# Substitutions in a nanobody against a Bacillus YolD-like family protein

The target is a YolD-like family protein from Bacillus, possibly a single domain of it.

Target sequence: MLPEHVARLNPIIDEQQAEEFEAAIAYAMSVNKPLIFSIYESGVVNQLKGFTQYINYEKKMLHIKELSDDIHFVLLDDIVGVSYD

Starting nanobody, numbered sequentially along the chain: QVQLVESGGGLVQAGGSLRLSCGASGTIIRDNLMGWYRQASGKQRELVASIAFLGGKVYADSVKGRFTISRDNAKNTVYLQMNSLKPEDTAVYYCKAKVYEGGDTVDYWGQGTQVTVSS

Backbone model:
Amino acid sequence: MLPEHVARLNPIIDEQQAEEFEAAIAYAMSVNKPLIFSIYESGVVNQLKGFTQYINYEKKMLHIKELSDDIHFVLLDDIVGVSYD
Amino acid sequence: QVQLVESGGGLVQAGGSLRLSCGASGTIIRDNLMGWYRQASGKQRELVASIAFLGGKVYADSVKGRFTISRDNAKNTVYLQMNSLKPEDTAVYYCKAKVYEGGDTVDYWGQGTQVTVSS
């Protein structure tokens, strides 16, 4: 087991998983449906439900709007799961 | 203003091919999610194919292996190559751009182009 004081590394997502996530995101955007994102940050995985508004490919960042209209900026590299609602 | 103009529709026999084009002005297609949708008479408009900035492509199950979406960033044009056409592909085909403006997205649609596949 890793020492507790060592920051957890991001889970490794292989290229096939990354392509599957990007395809799911593109599909959901195309049909205006929300997704549930699993986001790894600082050793914790949290879920965010929202509508992908924009993908900034230069910054590798998603703009995700929650049902509350709050907008979150999420790095593609931090996404470890994508599922349909 | 964003404008999308579809072309390339027409009448074709089953088994034939058509290539649809969507020329865009007022936005850069490289930066947008671009898609082709179709609406058959009496049915809801459905996604056929989409293409994202990194080249990620999505296809409806009914067209996988037969249709190919692509883009030419220099011509600001998106294409749908339709092969092995079936009568069930008969519909009005629409181009859509999903454009991020002012903290929100806006969907822009072309006027549509008719595709008719005879048996």

All structures and changes in binding described here are computed, not measured.

## Step 1: Ala52Leu

Per the model, Ala52Leu probably enhances recognition of the target greatly. In the binder's CDR2, alanine makes no lasting contact, whereas leucine reaches target Ile25, Ala26, Met29 and Ile55. Covering this hydrophobic patch apparently outweighs the hydrogen bonds lost by binder Tyr100 and Thr105. The variant becomes the running best.

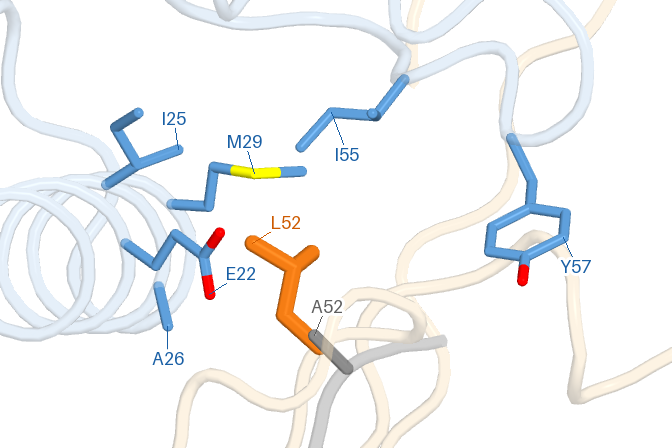
Ala52Leu, with the old side chain gray, the new one orange, and target Glu22, Ile25, Ala26, Met29, Ile55 and Tyr57 blue. These views use one predicted model apiece and draw its polar contacts as dashes; a bond that most other predictions lack is treated as absent in the text.

## Step 2: Ser50Asp, Tyr100Asp, Asp104Asn

With Ser50Asp, Tyr100Asp and Asp104Asn, the nanobody is predicted to bind far more weakly than the running best. The original residues supply, respectively, a hydrogen bond to target Ser30, packing against target Gln53 and Tyr54, and a salt bridge to target Lys65. The variant cannot be placed reliably, so it is dropped with no single culprit identified.

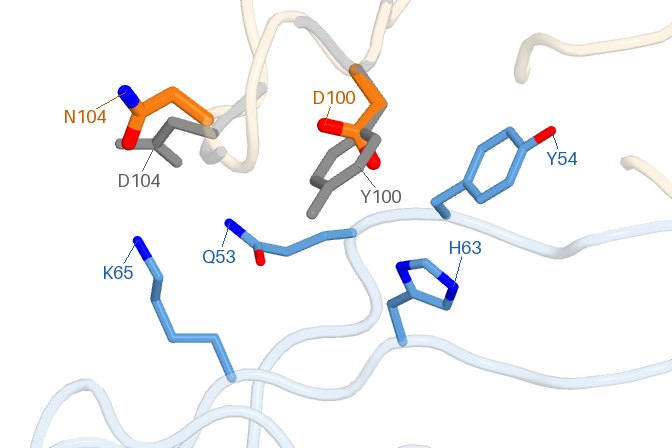
Tyr100Asp and Asp104Asn laid onto the earlier pose, beside target Gln53, Tyr54, His63 and Lys65.

## Step 3: Asp31Asn, Ser50Gly, Thr105Asn

With Asp31Asn, Ser50Gly and Thr105Asn in place, binding is expected to be much worse. Glycine lacks the hydroxyl that bonds to target Ser30, and the threonine resting on target Gln53 is also replaced. Either could matter, but no trustworthy complex emerges, and nothing is kept.

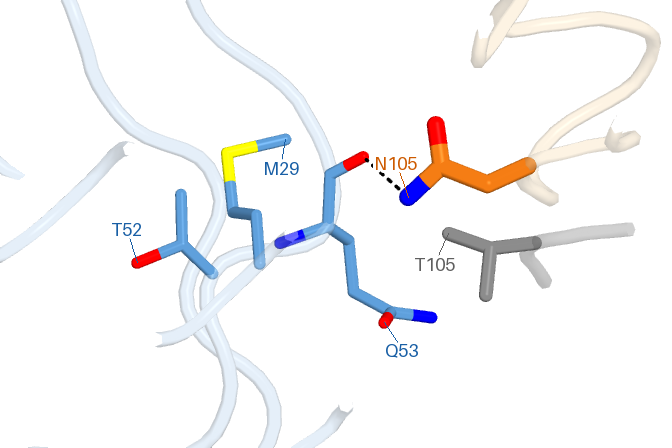
Thr105Asn near target Met29, Thr52 and Gln53.

## Step 4: Leu33His

The Leu33His variant's predicted affinity falls sharply. Leucine in CDR1 lies against target Ala26, Met29 and Ser30, and a polar imidazole presumably suits this largely nonpolar surface poorly. The variant's own contacts are uncertain, and leucine stays.

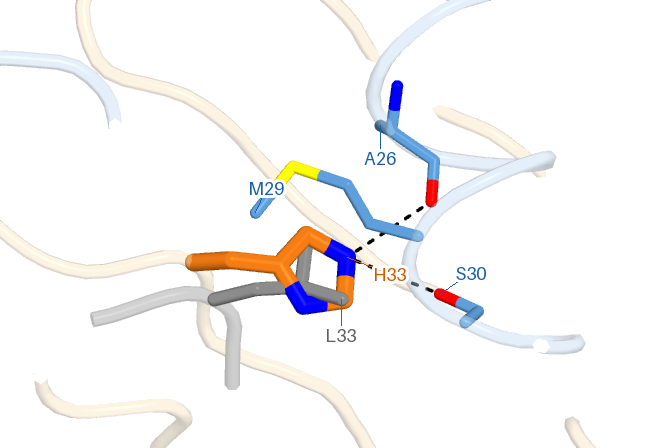
Leu33His beside target Ala26, Met29 and Ser30.

## Step 5: Phe53Gly, Leu54Arg, Tyr100Trp

Versus the running best, the variant with Phe53Gly, Leu54Arg and Tyr100Trp is predicted to be the stronger binder. Phenylalanine packing on target Tyr57 gives way to backbone hydrogen bonds from binder Gly53 and Arg54, while binder Arg54 and Asp31 settle against that tyrosine. In CDR3, tryptophan retains contact with target Gln53 and Tyr54 and adds His63. All three substitutions carry forward, with the credit undivided.

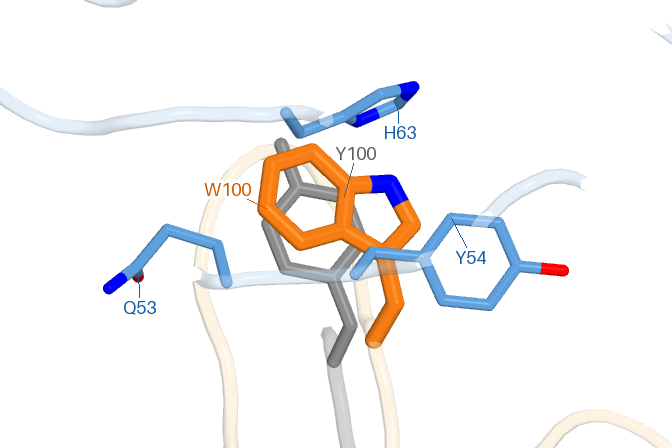
Tyr100Trp beside target Gln53, Tyr54 and His63.

## Step 6: Arg54Phe

Once Arg54Phe is introduced, the modelled binding is neither tighter nor weaker. Phenylalanine spreads over target Glu22, Ile55, Tyr57 and Leu76, but loses arginine's backbone hydrogen bond to Tyr57. The effects may cancel, and arginine remains.

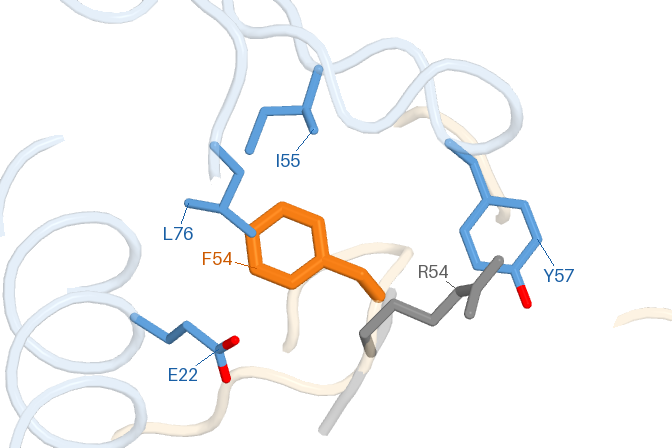
Arg54Phe among target Glu22, Ile55, Tyr57 and Leu76.

## Step 7: Lys98Phe

According to the model, Lys98Phe probably improves recognition. The CDR3 lysine touches target Met29 and hydrogen-bonds to target Asn32; phenylalanine gives up that bond and covers both Met29 and Ser30. An aromatic ring is plausibly a better neighbor for methionine. Binder Leu47 also regains contact with target Val31, and the substitution is kept.

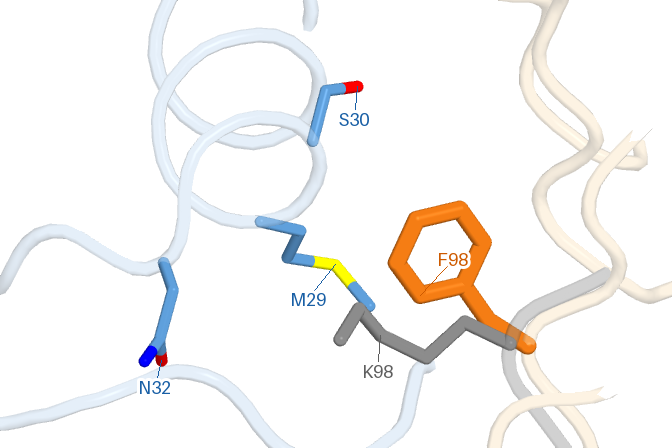
Lys98Phe beside target Met29, Ser30 and Asn32.

## Step 8: Thr105Ser

The Thr105Ser nanobody is computed to bind about as strongly as the running best. Threonine hydrogen-bonds to the backbone of target Gln53, whereas serine simply rests against that residue. Neither the bond nor the methyl group seems essential, and threonine stays.

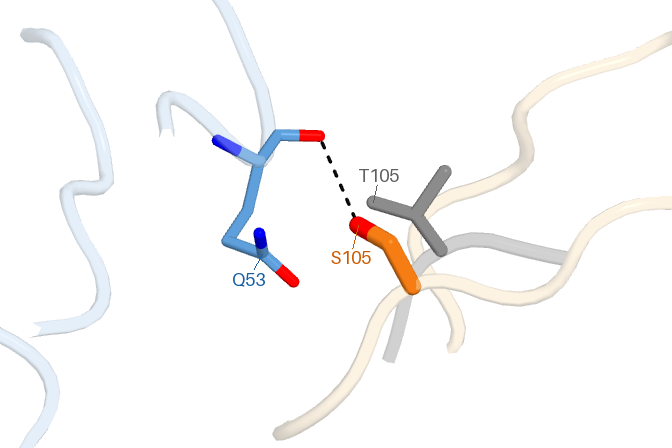
Thr105Ser beside target Gln53.

## Step 9: Arg30Ser

With Arg30Ser in place, binding is expected to be much the same. Neither side chain at this CDR1 position engages the target steadily, which likely explains the indifference. The running best is unchanged.

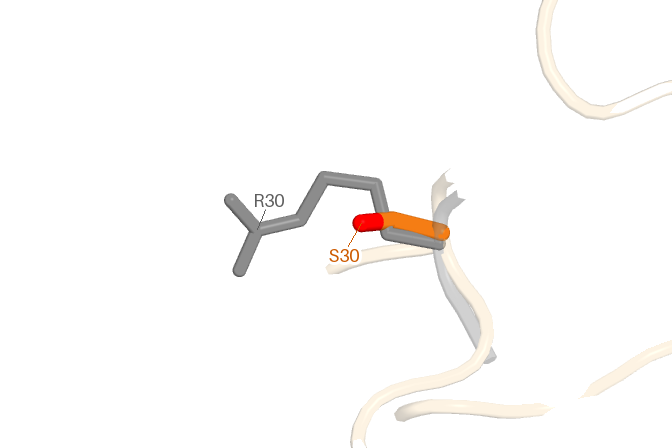
Arg30Ser, with no target residue close enough to draw.

## Step 10: Asp31Tyr, Leu52Tyr, Thr105Ser

Predicted affinity is roughly maintained with Asp31Tyr, Leu52Tyr and Thr105Ser. Binder Leu52 now sits on target Glu22 and Ala26, and tyrosine extends this to Ala23 and Tyr57, while binder Tyr31 adds target Glu58. However, target Tyr57 loses its bond to binder Gly53 and its packing with binder Arg54, perhaps offsetting the gains. The set is not adopted.

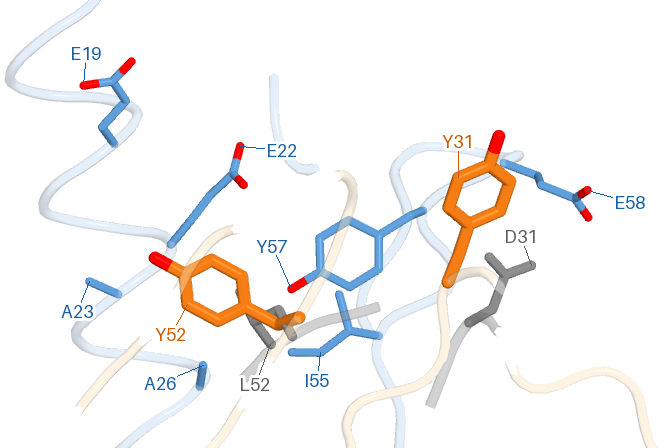
Leu52Tyr and Asp31Tyr with target Glu19, Glu22, Ala23, Ala26, Ile55, Tyr57 and Glu58.

## Step 11: Ser50Tyr

Against the running best, Ser50Tyr is predicted to give a far weaker binder. Serine hydrogen-bonds to target Ser30, and there may be no room for a ring so close to the helix. No dependable pose is found, and serine stays.

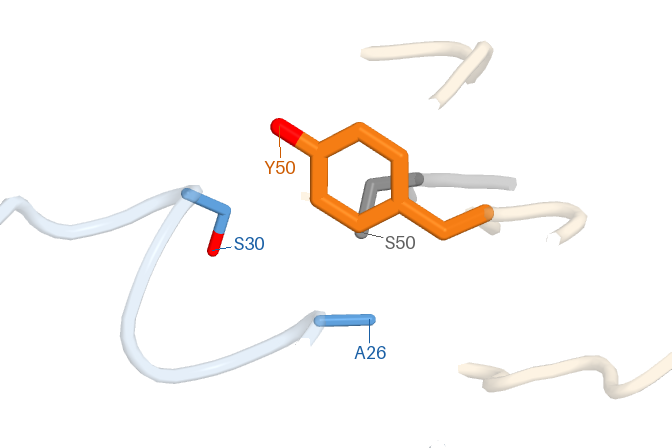
Ser50Tyr beside target Ala26 and Ser30.

## Step 12: Gly53Phe, Gly56Leu, Asp104Asn

Once Gly53Phe, Gly56Leu and Asp104Asn are introduced, the modelled binding becomes much weaker. Phenylalanine trades the backbone bond to target Tyr57 for packing, leucine reaches target Glu22 and Ala23, and asparagine only grazes target Lys65. Despite the added packing, removing glycines may strain CDR2. The set is discarded.

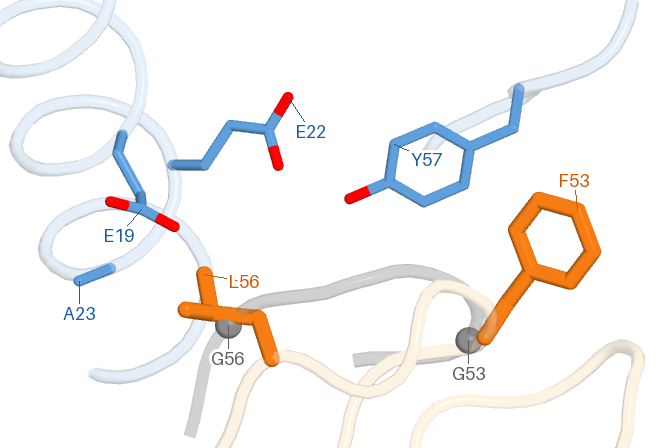
Gly56Leu and Gly53Phe with target Glu19, Glu22, Ala23 and Tyr57.

## Step 13: Gly53Ile

Per the model, Gly53Ile probably impairs recognition severely. A branched side chain may prevent the loop shape that lets glycine's backbone bond to target Tyr57, although the variant's placement is too uncertain to confirm this. Glycine is retained.

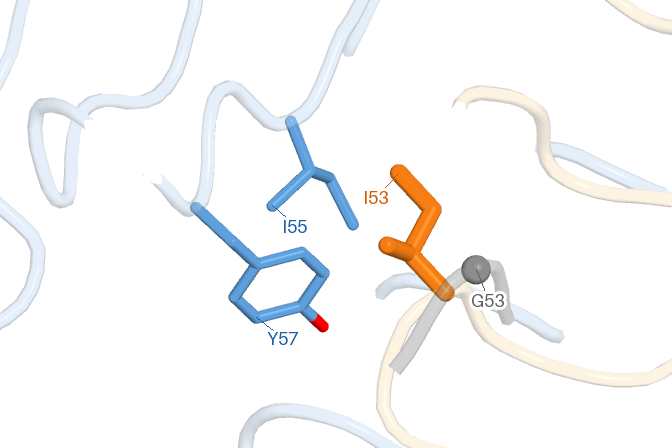
Gly53Ile near target Ile55 and Tyr57.

## Step 14: Lys57Ala, Asp104Gln, Thr105Ser

With Lys57Ala, Asp104Gln and Thr105Ser, the nanobody is predicted to bind more strongly than the running best. Serine both touches and hydrogen-bonds to target Gln53, while the new alanine and glutamine make no persistent contact. Since Thr105Ser alone is neutral in step 8, the contacts do not readily explain the gain. All three carry forward.

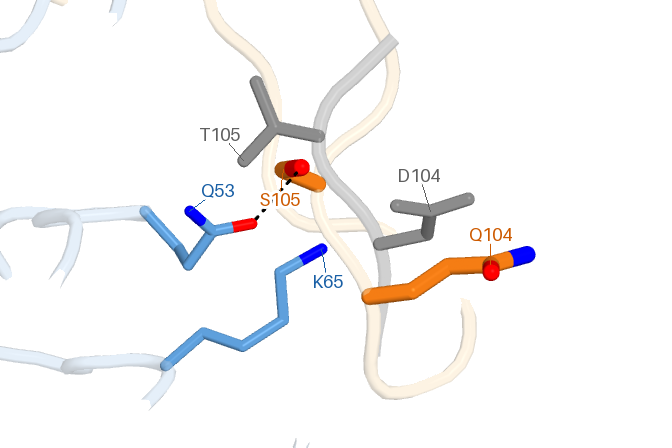
Thr105Ser and Asp104Gln near target Gln53 and Lys65.

## Step 15: Ser50Arg, Gly53Gln, Phe98Leu

With Ser50Arg, Gly53Gln and Phe98Leu in place, far worse binding is expected. The set enlarges small residues facing target Ser30 and Tyr57 and removes the ring over target Met29. Any of these could hurt, and no credible complex distinguishes them. None is kept.

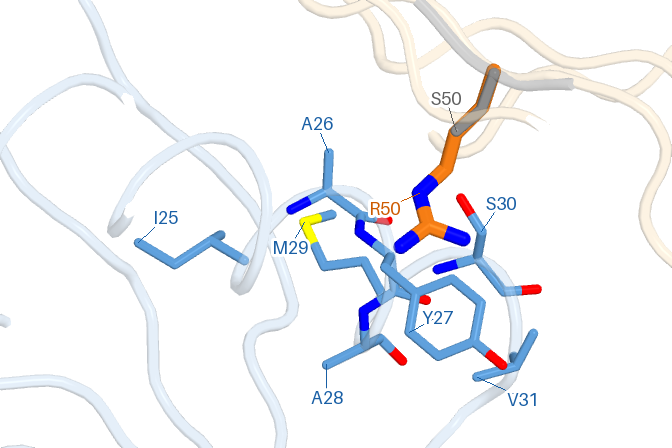
Ser50Arg laid onto the earlier pose, beside target residues Ile25 through Val31.

## Step 16: Leu33Ile

The Leu33Ile variant's computed affinity drops steeply. Isoleucine keeps contact with target Met29 and adds Ile55, but target Tyr57 loses its packing with binder Asp31 and its bond to the binder Arg54 backbone. Moving the branch point may shift the neighboring loops. Leucine stays.

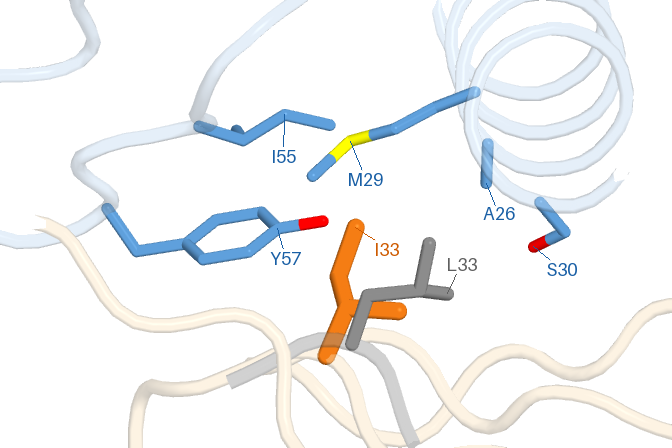
Leu33Ile with target Ala26, Met29, Ser30, Ile55 and Tyr57.

## Step 17: Gly53Phe

Versus the running best, Gly53Phe alone is predicted to give a much weaker binder. Glycine by now only brushes target Tyr57; phenylalanine lies against it, but the backbone bond from binder Arg54 disappears. This suggests that glycine matters for positioning its neighbor, and it remains.

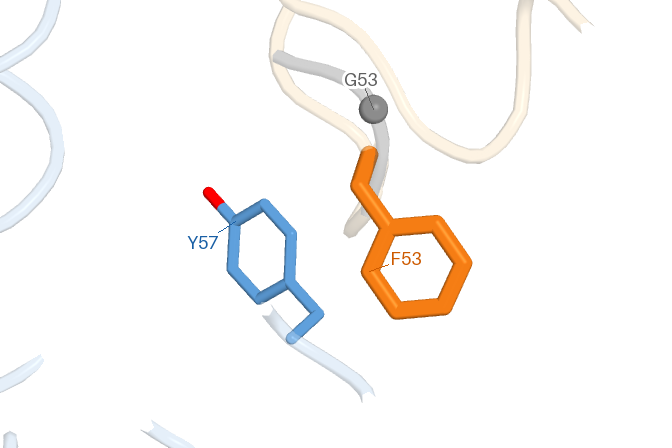
Gly53Phe beside target Tyr57.

## Step 18: Asp31Thr, Leu52Ile, Phe98Trp

Once Asp31Thr, Leu52Ile and Phe98Trp are introduced, predicted binding becomes far weaker. Isoleucine and tryptophan keep their predecessors' partners, but threonine leaves target Tyr57, as does the binder Arg54 backbone bond. Framework Leu47 also loses target Tyr27 and Val31, suggesting a wider shift that cannot be assigned to one substitution. The set is dropped.

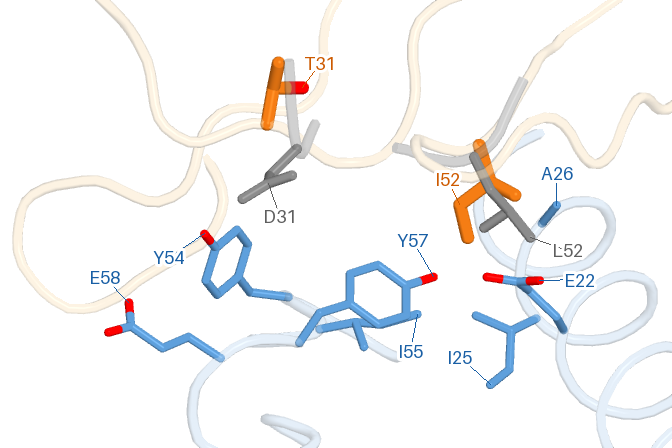
Leu52Ile and Asp31Thr with target Glu22, Ile25, Ala26, Tyr54, Ile55, Tyr57 and Glu58.

## Step 19: Gly53Asn

In the model, Gly53Asn probably impairs recognition. Asparagine contacts target Tyr57 more than glycine does, yet that tyrosine again loses binder Asp31 and the bond to binder Arg54. Even a modest polar side chain seems to disturb the loop, so glycine stays.

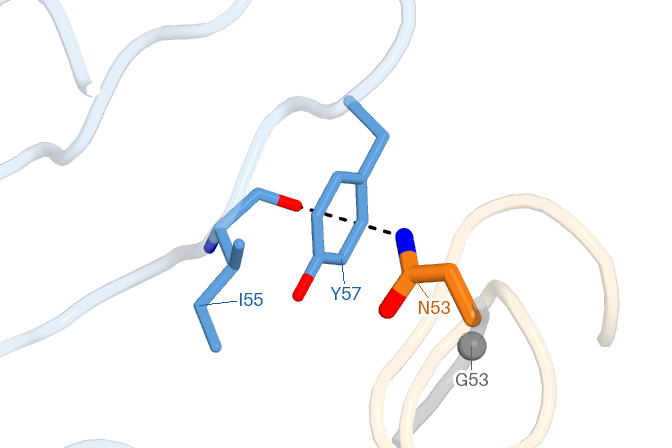
Gly53Asn near target Ile55 and Tyr57.

## The final design and what the target wants

The best design overall comes from step 14 and carries Ala52Leu, Phe53Gly, Leu54Arg, Lys57Ala, Lys98Phe, Tyr100Trp, Asp104Gln and Thr105Ser. Its interface is modelled with confidence, and it is predicted to bind far better than the starting nanobody.

Final sequence: QVQLVESGGGLVQAGGSLRLSCGASGTIIRDNLMGWYRQASGKQRELVASILGRGGAVYADSVKGRFTISRDNAKNTVYLQMNSLKPEDTAVYYCKAFVWEGGQSVDYWGQGTQVTVSS

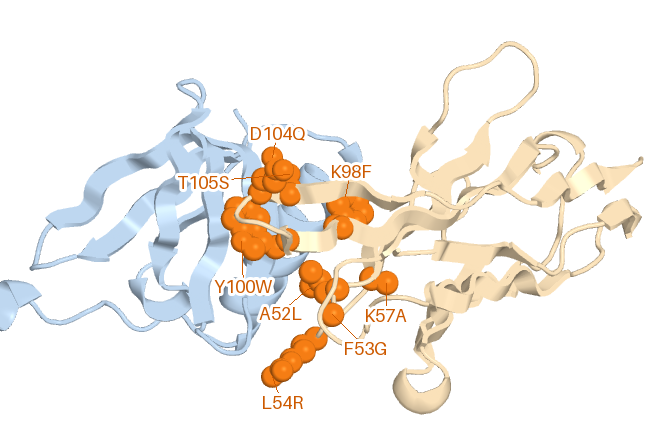
The final complex, with the target pale blue, the binder pale orange and side chains that differ from the start as orange spheres.

The predictions favor hydrophobic cover for the target helix from Glu22 to Val31, supplied by binder Leu33, Leu47, Leu52, Val58 and Phe98. Of these, Leu52 and Phe98 each bring a gain on their own. Within that cover, binder Ser50 and Tyr37 hydrogen-bond to target Ser30.

Target Tyr57 appears best served by glycine at binder position 53 and a backbone hydrogen bond from binder Arg54, which also pairs with target Glu58, although phenylalanine at 54 does about as well. Binder Trp100 covers target Gln53, Tyr54 and His63, with a small hydroxyl residue alongside at 105, but tryptophan's benefit is never isolated.

The predictions disfavor replacing binder Leu33, even with its isomer, and adding a side chain at binder position 53. Every replacement of binder Ser50 also fares badly, though only tyrosine is tested alone. Extra packing seems worth having only when it leaves the binder seated on the helix and around target Tyr57.